Nanobody variants against ribosomal protein uL29

A helical surface that mixes charged and hydrophobic side chains poses an awkward problem: a binder must cover the greasy groups without stranding the charges beside them. The site on large ribosomal subunit protein uL29 was of this kind, with glutamates and arginines interspersed among leucines. The binder was a 125-residue nanobody (VHH). All structures and binding outcomes here were predicted by computer, and none was measured.

Target sequence: MTAKELRKMSREEREKLLSELRFELIRLRGLLASGSPIENPARLREVKKAIARILTINREESLKSR

Starting nanobody: QVQLVESGGGSVQAGGSLRLSCVASGDIFSIRAMGWFRQAPGKEREGVAALRIRSGLTYYADSVKGRFTVSLDNAKNTVYLQMNSLKPEDTALYYCAAAIFLPFSPLDESEYNYWGQGTQVTVSA

Structure prediction before any mutation:
């Protein structure tokens, strides 16, 4: 999920996606802790990156609108 | 394991409407996203519409934006594809798919783990 794609979303859409990604992060951590295989081991890293990108974009928007 | 059963396909004249249904059963709480895909004769399967379950965010191929709407009925574990202003180019076998990990590219078939058998949509000129 690229920063360009995320910037095209509305603030409301990014907040909804952020909530979903945080839930996915908890789920992936639970699977790893239980020893369950994750088909793509890099997925946890990519979820973390997507969360960080959304927070950065949201902050940039807030500063511009001030 | 997740099972998906599509229904609602059929034949209509151009400009008509159809509503496809996809009922999910089995391990439905593992599902992160539902998608609709289609394959026309002689063409590769393509993503049409998708919905992320928790957020409710929807995604559409450019060729169907404004004409198709994907929606979810959680009580019935059913995803719908409302298809309006149908064109002969929409003729295809339509598949429902479910992803058990959150897709980053919701219209990419490689992100989806479970597939239905498909329902035929035929649009005559």

Residues were numbered sequentially along each chain, without an antibody numbering scheme. In the starting model, the nanobody's CDR2 lay along target Glu13 to Phe23, and its CDR1 met target Arg27. CDR3 spanned the helix carrying that arginine and the one carrying target Arg43, with which binder Glu111 formed a salt bridge. Each variant was built on, and compared with, the best design up to that point, called the incumbent.

The call for p.Ser55Asn was that predicted binding went down. In CDR2, Ser55 had touched target Lys16 and Glu20 and hydrogen-bonded to the latter. Asparagine kept only a contact with Glu20. Binder Arg54 traded its backbone hydrogen bond to that glutamate for a salt bridge, and binder Arg52 lost its hold on target Leu17 and Glu20. The longer amide probably could not reproduce the close geometry of the serine hydroxyl.

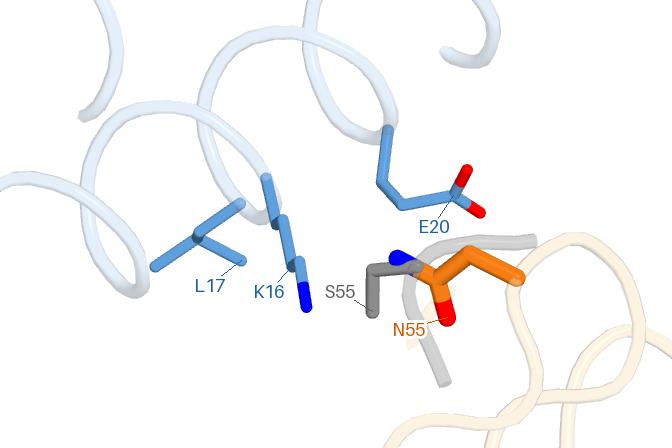
Binder p.Ser55Asn beside target Lys16, Leu17 and Glu20, with the old side chain in gray, the new one in orange and target residues in blue. The close-ups each come from a single predicted structure, whose polar contacts are dashed; the text goes by what most predictions agree on, which may be fewer bonds.

The computed affinity of the p.Arg32Gln/p.Ile100Thr variant came out behind the incumbent's. Arg32 in CDR1 had rested against target Arg27, placing two positive charges together, whereas glutamine only grazed the area. In CDR3, Thr100 kept the backbone hydrogen bond that isoleucine had made to Arg27. Binder Arg54 lost its backbone bond to target Glu20. The cost could not be assigned to either mutation alone.

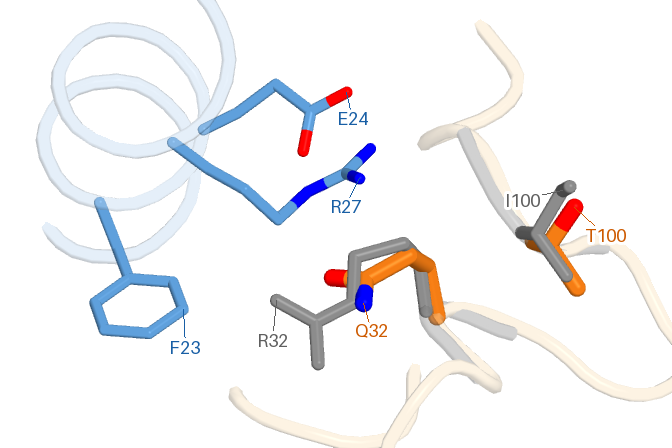
Binder p.Arg32Gln/p.Ile100Thr near target Phe23, Glu24 and Arg27.

For p.Leu57Ile, the model expected binding to fall. Both side chains at this CDR2 position lay against target Glu13 and Leu17, so the contacts did not explain the loss. Isoleucine branches closer to the backbone, which may have suited the loop less well.

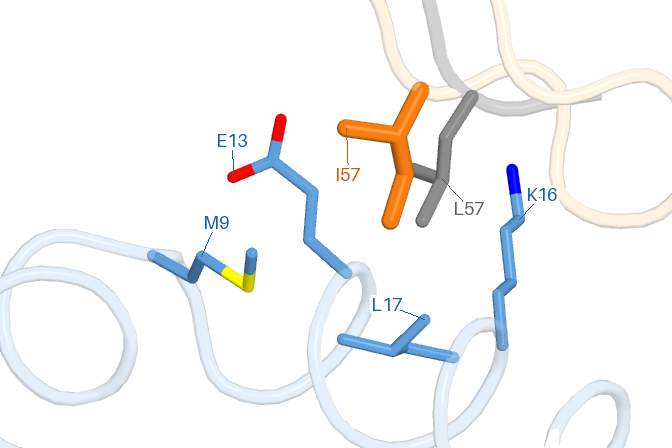
Binder p.Leu57Ile with target Met9, Glu13, Lys16 and Leu17.

As far as predicted binding went, p.Phe104Tyr was severely detrimental. Phe104 in CDR3 had nestled against target Met1, Glu46 and Val47; with tyrosine, the nanobody could no longer be placed reliably. The added hydroxyl lengthens the ring and needs a polar partner or water, and this spot may have lacked the room.

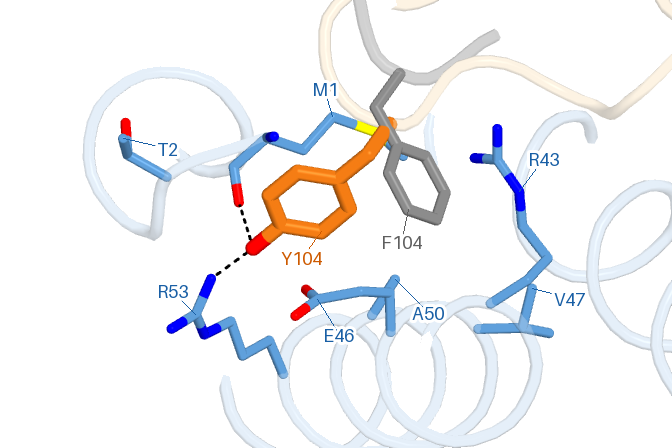
Binder p.Phe104Tyr among target Met1, Arg43, Glu46 and Val47.

The prediction for p.Phe101Asn was weaker binding. The CDR3 phenylalanine had covered target Leu28, Ile38 and Arg43. Asparagine gave up those contacts for a hydrogen bond to target Arg27, while the backbone bonds from binder Arg54, Ile100 and Leu102 to target Glu20, Arg27 and Glu24, respectively, disappeared. A small polar group was apparently a poor substitute for hydrophobic cover.

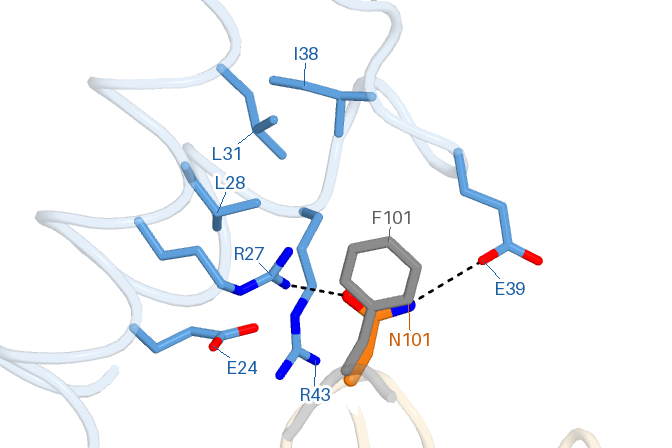
Binder p.Phe101Asn with target Arg27, Leu28, Ile38 and Arg43.

Set against the incumbent, the p.Leu102Asn variant came out far behind in modelled affinity. Leu102 in CDR3 had sat among target Glu20, Leu21 and Glu24, with its backbone hydrogen-bonded to Glu24 and Arg43, linking both helices. The variant yielded no trustworthy arrangement of the complex. Since asparagine is close to leucine in size, the loss of nonpolar character was the likely cause.

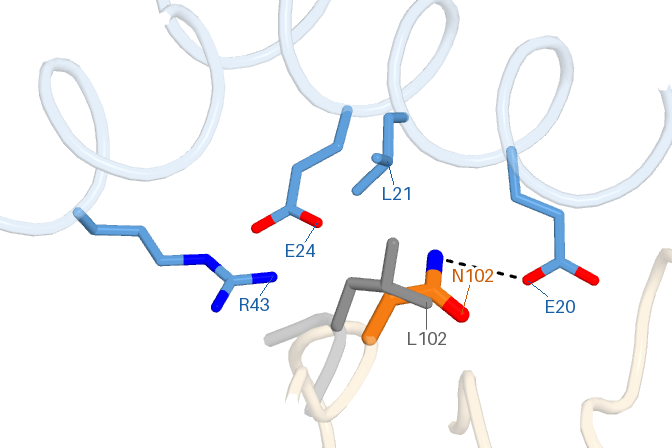
Binder p.Leu102Asn among target Glu20, Leu21, Glu24 and Arg43.

With p.Ser30Leu/p.Arg32Lys, binding was expected to fall sharply. In CDR1, Ser30 had only brushed target Arg27, while Arg32 had leaned on it. The pair added bulk at one position and kept the positive charge at the other, and the model found no convincing way to dock the result. Their separate effects were unresolved.

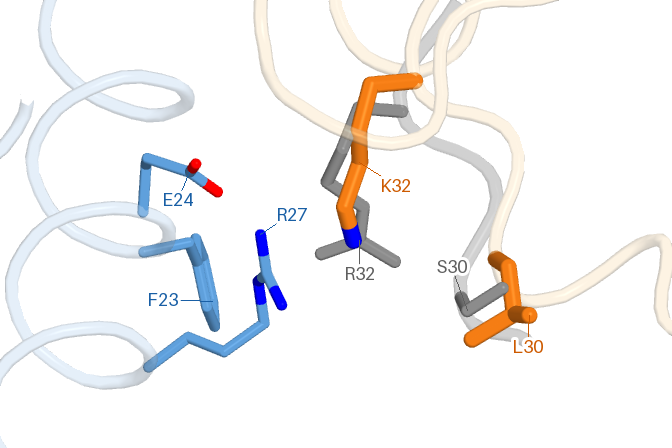
Binder p.Ser30Leu/p.Arg32Lys near target Phe23, Glu24 and Arg27.

For computed binding, p.Phe101Tyr/p.Asn113Gly was detrimental. Tyr101 retained the contacts with target Leu28, Ile38 and Arg43 and added a hydrogen bond to the backbone of target Glu39. Gly113, also in CDR3, lost the asparagine's faint contact with Glu39. The new bond did not ensure a gain, perhaps because glycine loosened the loop or the hydroxyl was costly to desolvate.

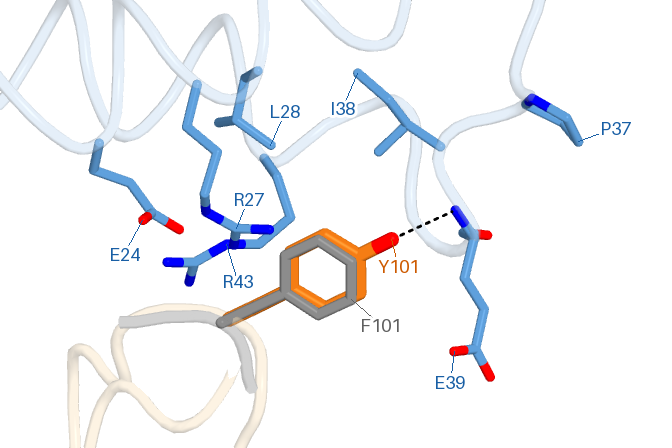
Binder p.Phe101Tyr with target Leu28, Ile38, Glu39 and Arg43.

The call for p.Arg32Thr/p.Phe101Leu was that predicted binding stayed about flat, so the incumbent remained. Thr32 removed the positive charge next to target Arg27 and made only glancing contacts. Leu101 skimmed target Leu28, Arg43 and their neighbours, and no longer reached Ile38. Relief of repulsion might have offset looser packing, although both mutations could simply have been harmless.

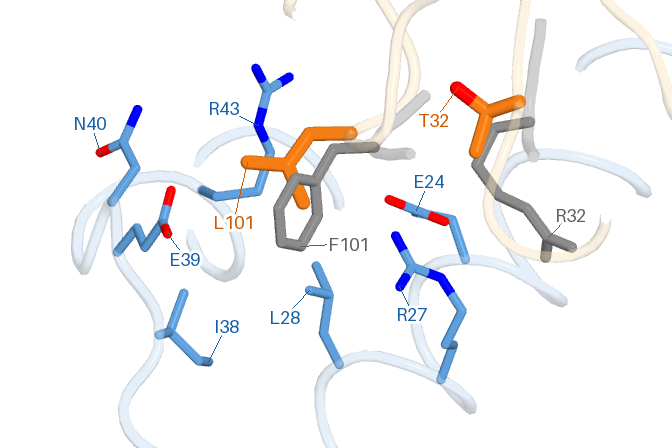
Binder p.Arg32Thr/p.Phe101Leu with target Glu24, Arg27, Leu28, Ile38 and Arg43.

The modelled affinity of the p.Leu57Met variant came out roughly even, and it was not adopted. Methionine kept the contacts with target Glu13 and Leu17 and reached Lys16, which binder Ser55 let go. Binder Arg52 gained a salt bridge to target Glu20 but left Leu17, and binder Arg54 lost its backbone bond to Glu20. The flexible chain seemed to redistribute contacts without net benefit.

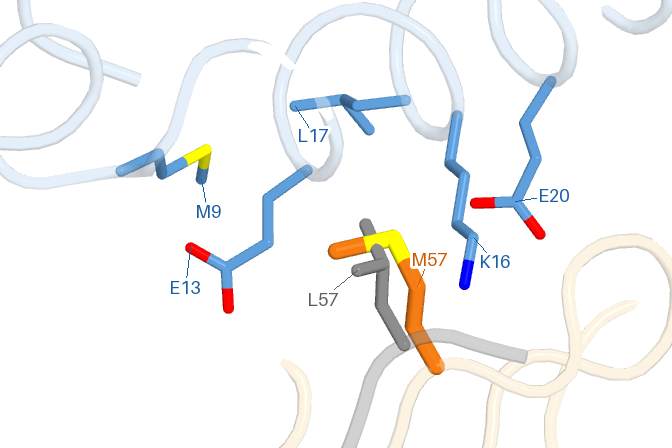
Binder p.Leu57Met with target Glu13, Lys16, Leu17 and Glu20.

For p.Phe101Trp, the model expected binding to decline. The indole still touched target Leu28 and Arg43 but exchanged Ile38 for Arg27 and Leu31, and binder Arg54 again lost its backbone bond to target Glu20. The larger ring apparently sat differently, and its extra hydrophobic surface brought no advantage.

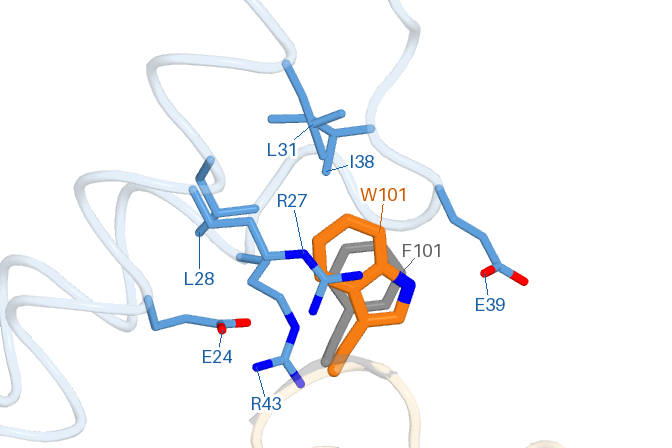
Binder p.Phe101Trp with target Arg27, Leu28, Leu31, Ile38 and Arg43.

In terms of predicted binding, p.Asn113Asp was essentially neutral and was not kept. Asn113 had been at the very edge of contact with target Glu39, and aspartate had no persistent partner. A charge at this peripheral position seemed to matter little.

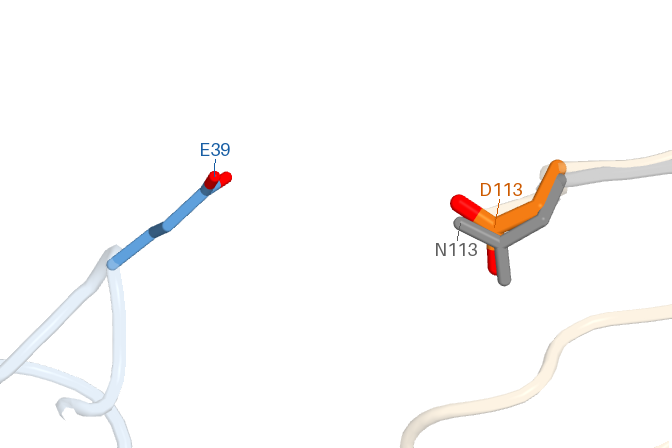
Binder p.Asn113Asp and target Glu39.

The call for p.Phe104Leu was that predicted binding went up, and this variant became the incumbent. Where the ring had touched target Met1, Glu46 and Val47, leucine made clear contact only with Glu46, although Met1 reappeared in later models. Binder Arg32 also formed a salt bridge with target Glu24 in this design. The lost contacts did not explain the gain, but a more compact side chain may have let the rest of the interface settle.

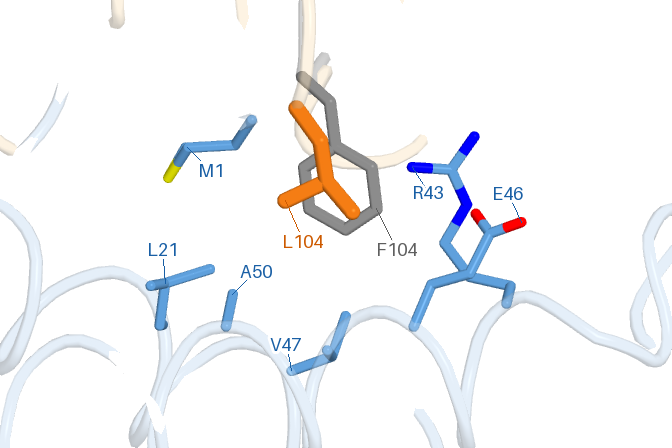
Binder p.Phe104Leu among target Met1, Leu21, Glu46 and Val47.

Against this new incumbent, the p.Leu104Asp variant came out about even in computed affinity, and leucine stayed. Aspartate hydrogen-bonded to the backbone of target Met1 but brought its charge close to target Glu46. Binder Arg52 picked up Met1, while the salt bridge from binder Arg32 to target Glu24 and the backbone bond from binder Leu102 to target Arg43 were lost. Tolerance of a charged group shaped much like leucine suggested that size mattered more here than hydrophobicity.

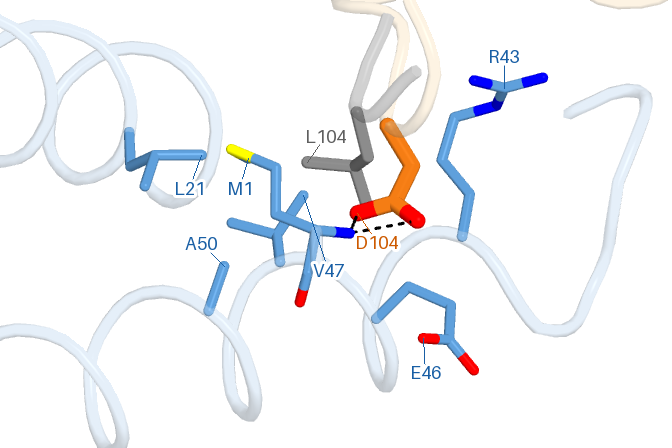
Binder p.Leu104Asp with target Met1, Arg43, Glu46 and Val47.

With p.Arg32Lys, the model expected binding to drop. Arginine had paired with target Glu24 while lying against the like-charged Arg27. Lysine kept the unfavorable neighbour and lost the salt bridge, and the backbone bonds from binder Arg54 and Ser55 to target Glu20 also went. It appeared to pay for a positive charge without arginine's compensation.

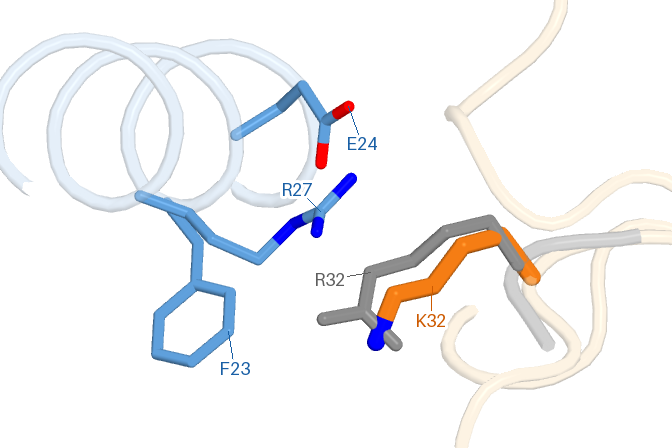
Binder p.Arg32Lys with target Phe23, Glu24 and Arg27.

As far as modelled binding went, p.Arg32Gln/p.Asn113Asp was beneficial, and both mutations were carried forward alongside Leu104. Gln32 stayed against target Arg27, shedding the charge clash together with the salt bridge to target Glu24. Asp113 again had no lasting contact. Its earlier neutrality pointed toward the glutamine, but Gln32 was never tested alone and the background had changed, so that remained an inference. By the same reasoning, Thr100 may have been the liability in the earlier glutamine pair.

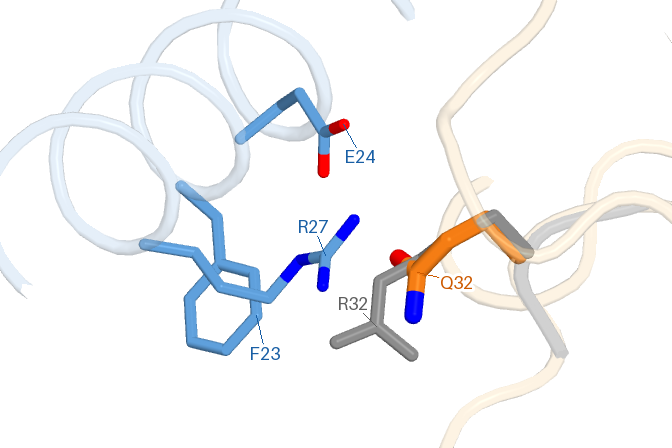
Binder p.Arg32Gln with target Phe23, Glu24 and Arg27.

The prediction for p.Leu104Glu was a steep loss of binding. Leucine had lain against target Met1 and Glu46, whereas glutamate left the complex without a dependable pose. Charge alone seemed an insufficient reason, given the tolerance of aspartate in the previous incumbent. The extra methylene may have pushed the carboxylate too near Glu46 or away from the Met1 backbone.

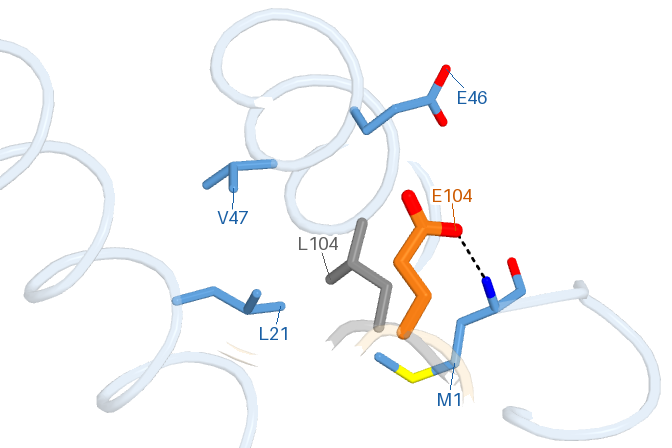
Binder p.Leu104Glu with target Met1, Leu21, Glu46 and Val47.

The expected affinity of the p.Ser55Tyr/p.Leu104Tyr variant came out far behind. Large phenolic rings replaced both the serine that hydrogen-bonded to target Glu20 and the leucine beside target Met1 and Glu46, and no credible binding mode emerged. Tyr104 had already been disruptive alone and could have accounted for this, so little could be concluded about Tyr55.

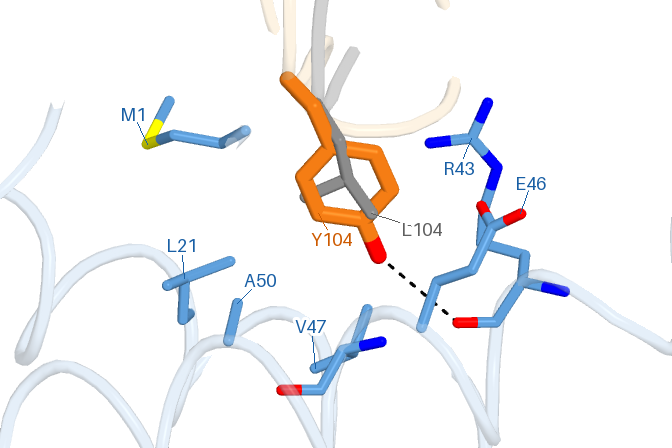
Binder p.Leu104Tyr among target Met1, Arg43, Glu46 and Val47.

The best design overall was p.Arg32Gln/p.Phe104Leu/p.Asn113Asp. Its predicted binding was far better than that of the starting nanobody, though the modelled interface carried only moderate confidence.

Final nanobody: QVQLVESGGGSVQAGGSLRLSCVASGDIFSIQAMGWFRQAPGKEREGVAALRIRSGLTYYADSVKGRFTVSLDNAKNTVYLQMNSLKPEDTALYYCAAAIFLPLSPLDESEYDYWGQGTQVTVSA

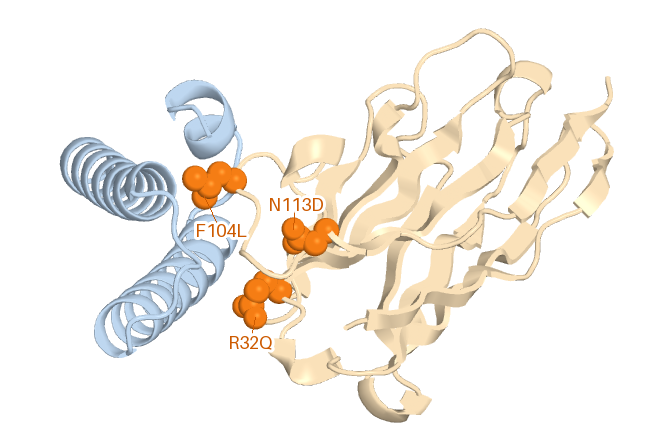
The whole final complex, with the target in pale blue, the binder in pale orange and the side chains of p.Arg32Gln/p.Phe104Leu/p.Asn113Asp as orange spheres.

Taken together, the predictions favored a hydrophobic CDR3 center supported by hydrogen bonds. That meant leucine at binder position 102, beside target Leu21 and with its backbone tied to Glu24 and Arg43, and phenylalanine at 101, over target Leu28 and Ile38. The backbone bond from binder Ile100 to target Arg27 and the salt bridge from binder Glu111 to target Arg43 persisted, although Glu111 was never varied. In CDR2, they favored a small hydroxyl at 55 to engage target Glu20, flanked by the untested Arg52 and Arg54, and leucine or methionine at 57 against target Leu17.

Near target Met1 and Glu46, the predictions preferred a compact side chain at binder position 104, with leucine ahead of phenylalanine and aspartate about level with leucine. Opposite target Arg27, they leaned toward a neutral glutamine at 32, seen to help only in company with the peripheral Asp113. They argued against tyrosine or glutamate at 104, asparagine at 55, 101 or 102, tryptophan at 101, isoleucine at 57, and lysine at 32 beside the target's own positive charge.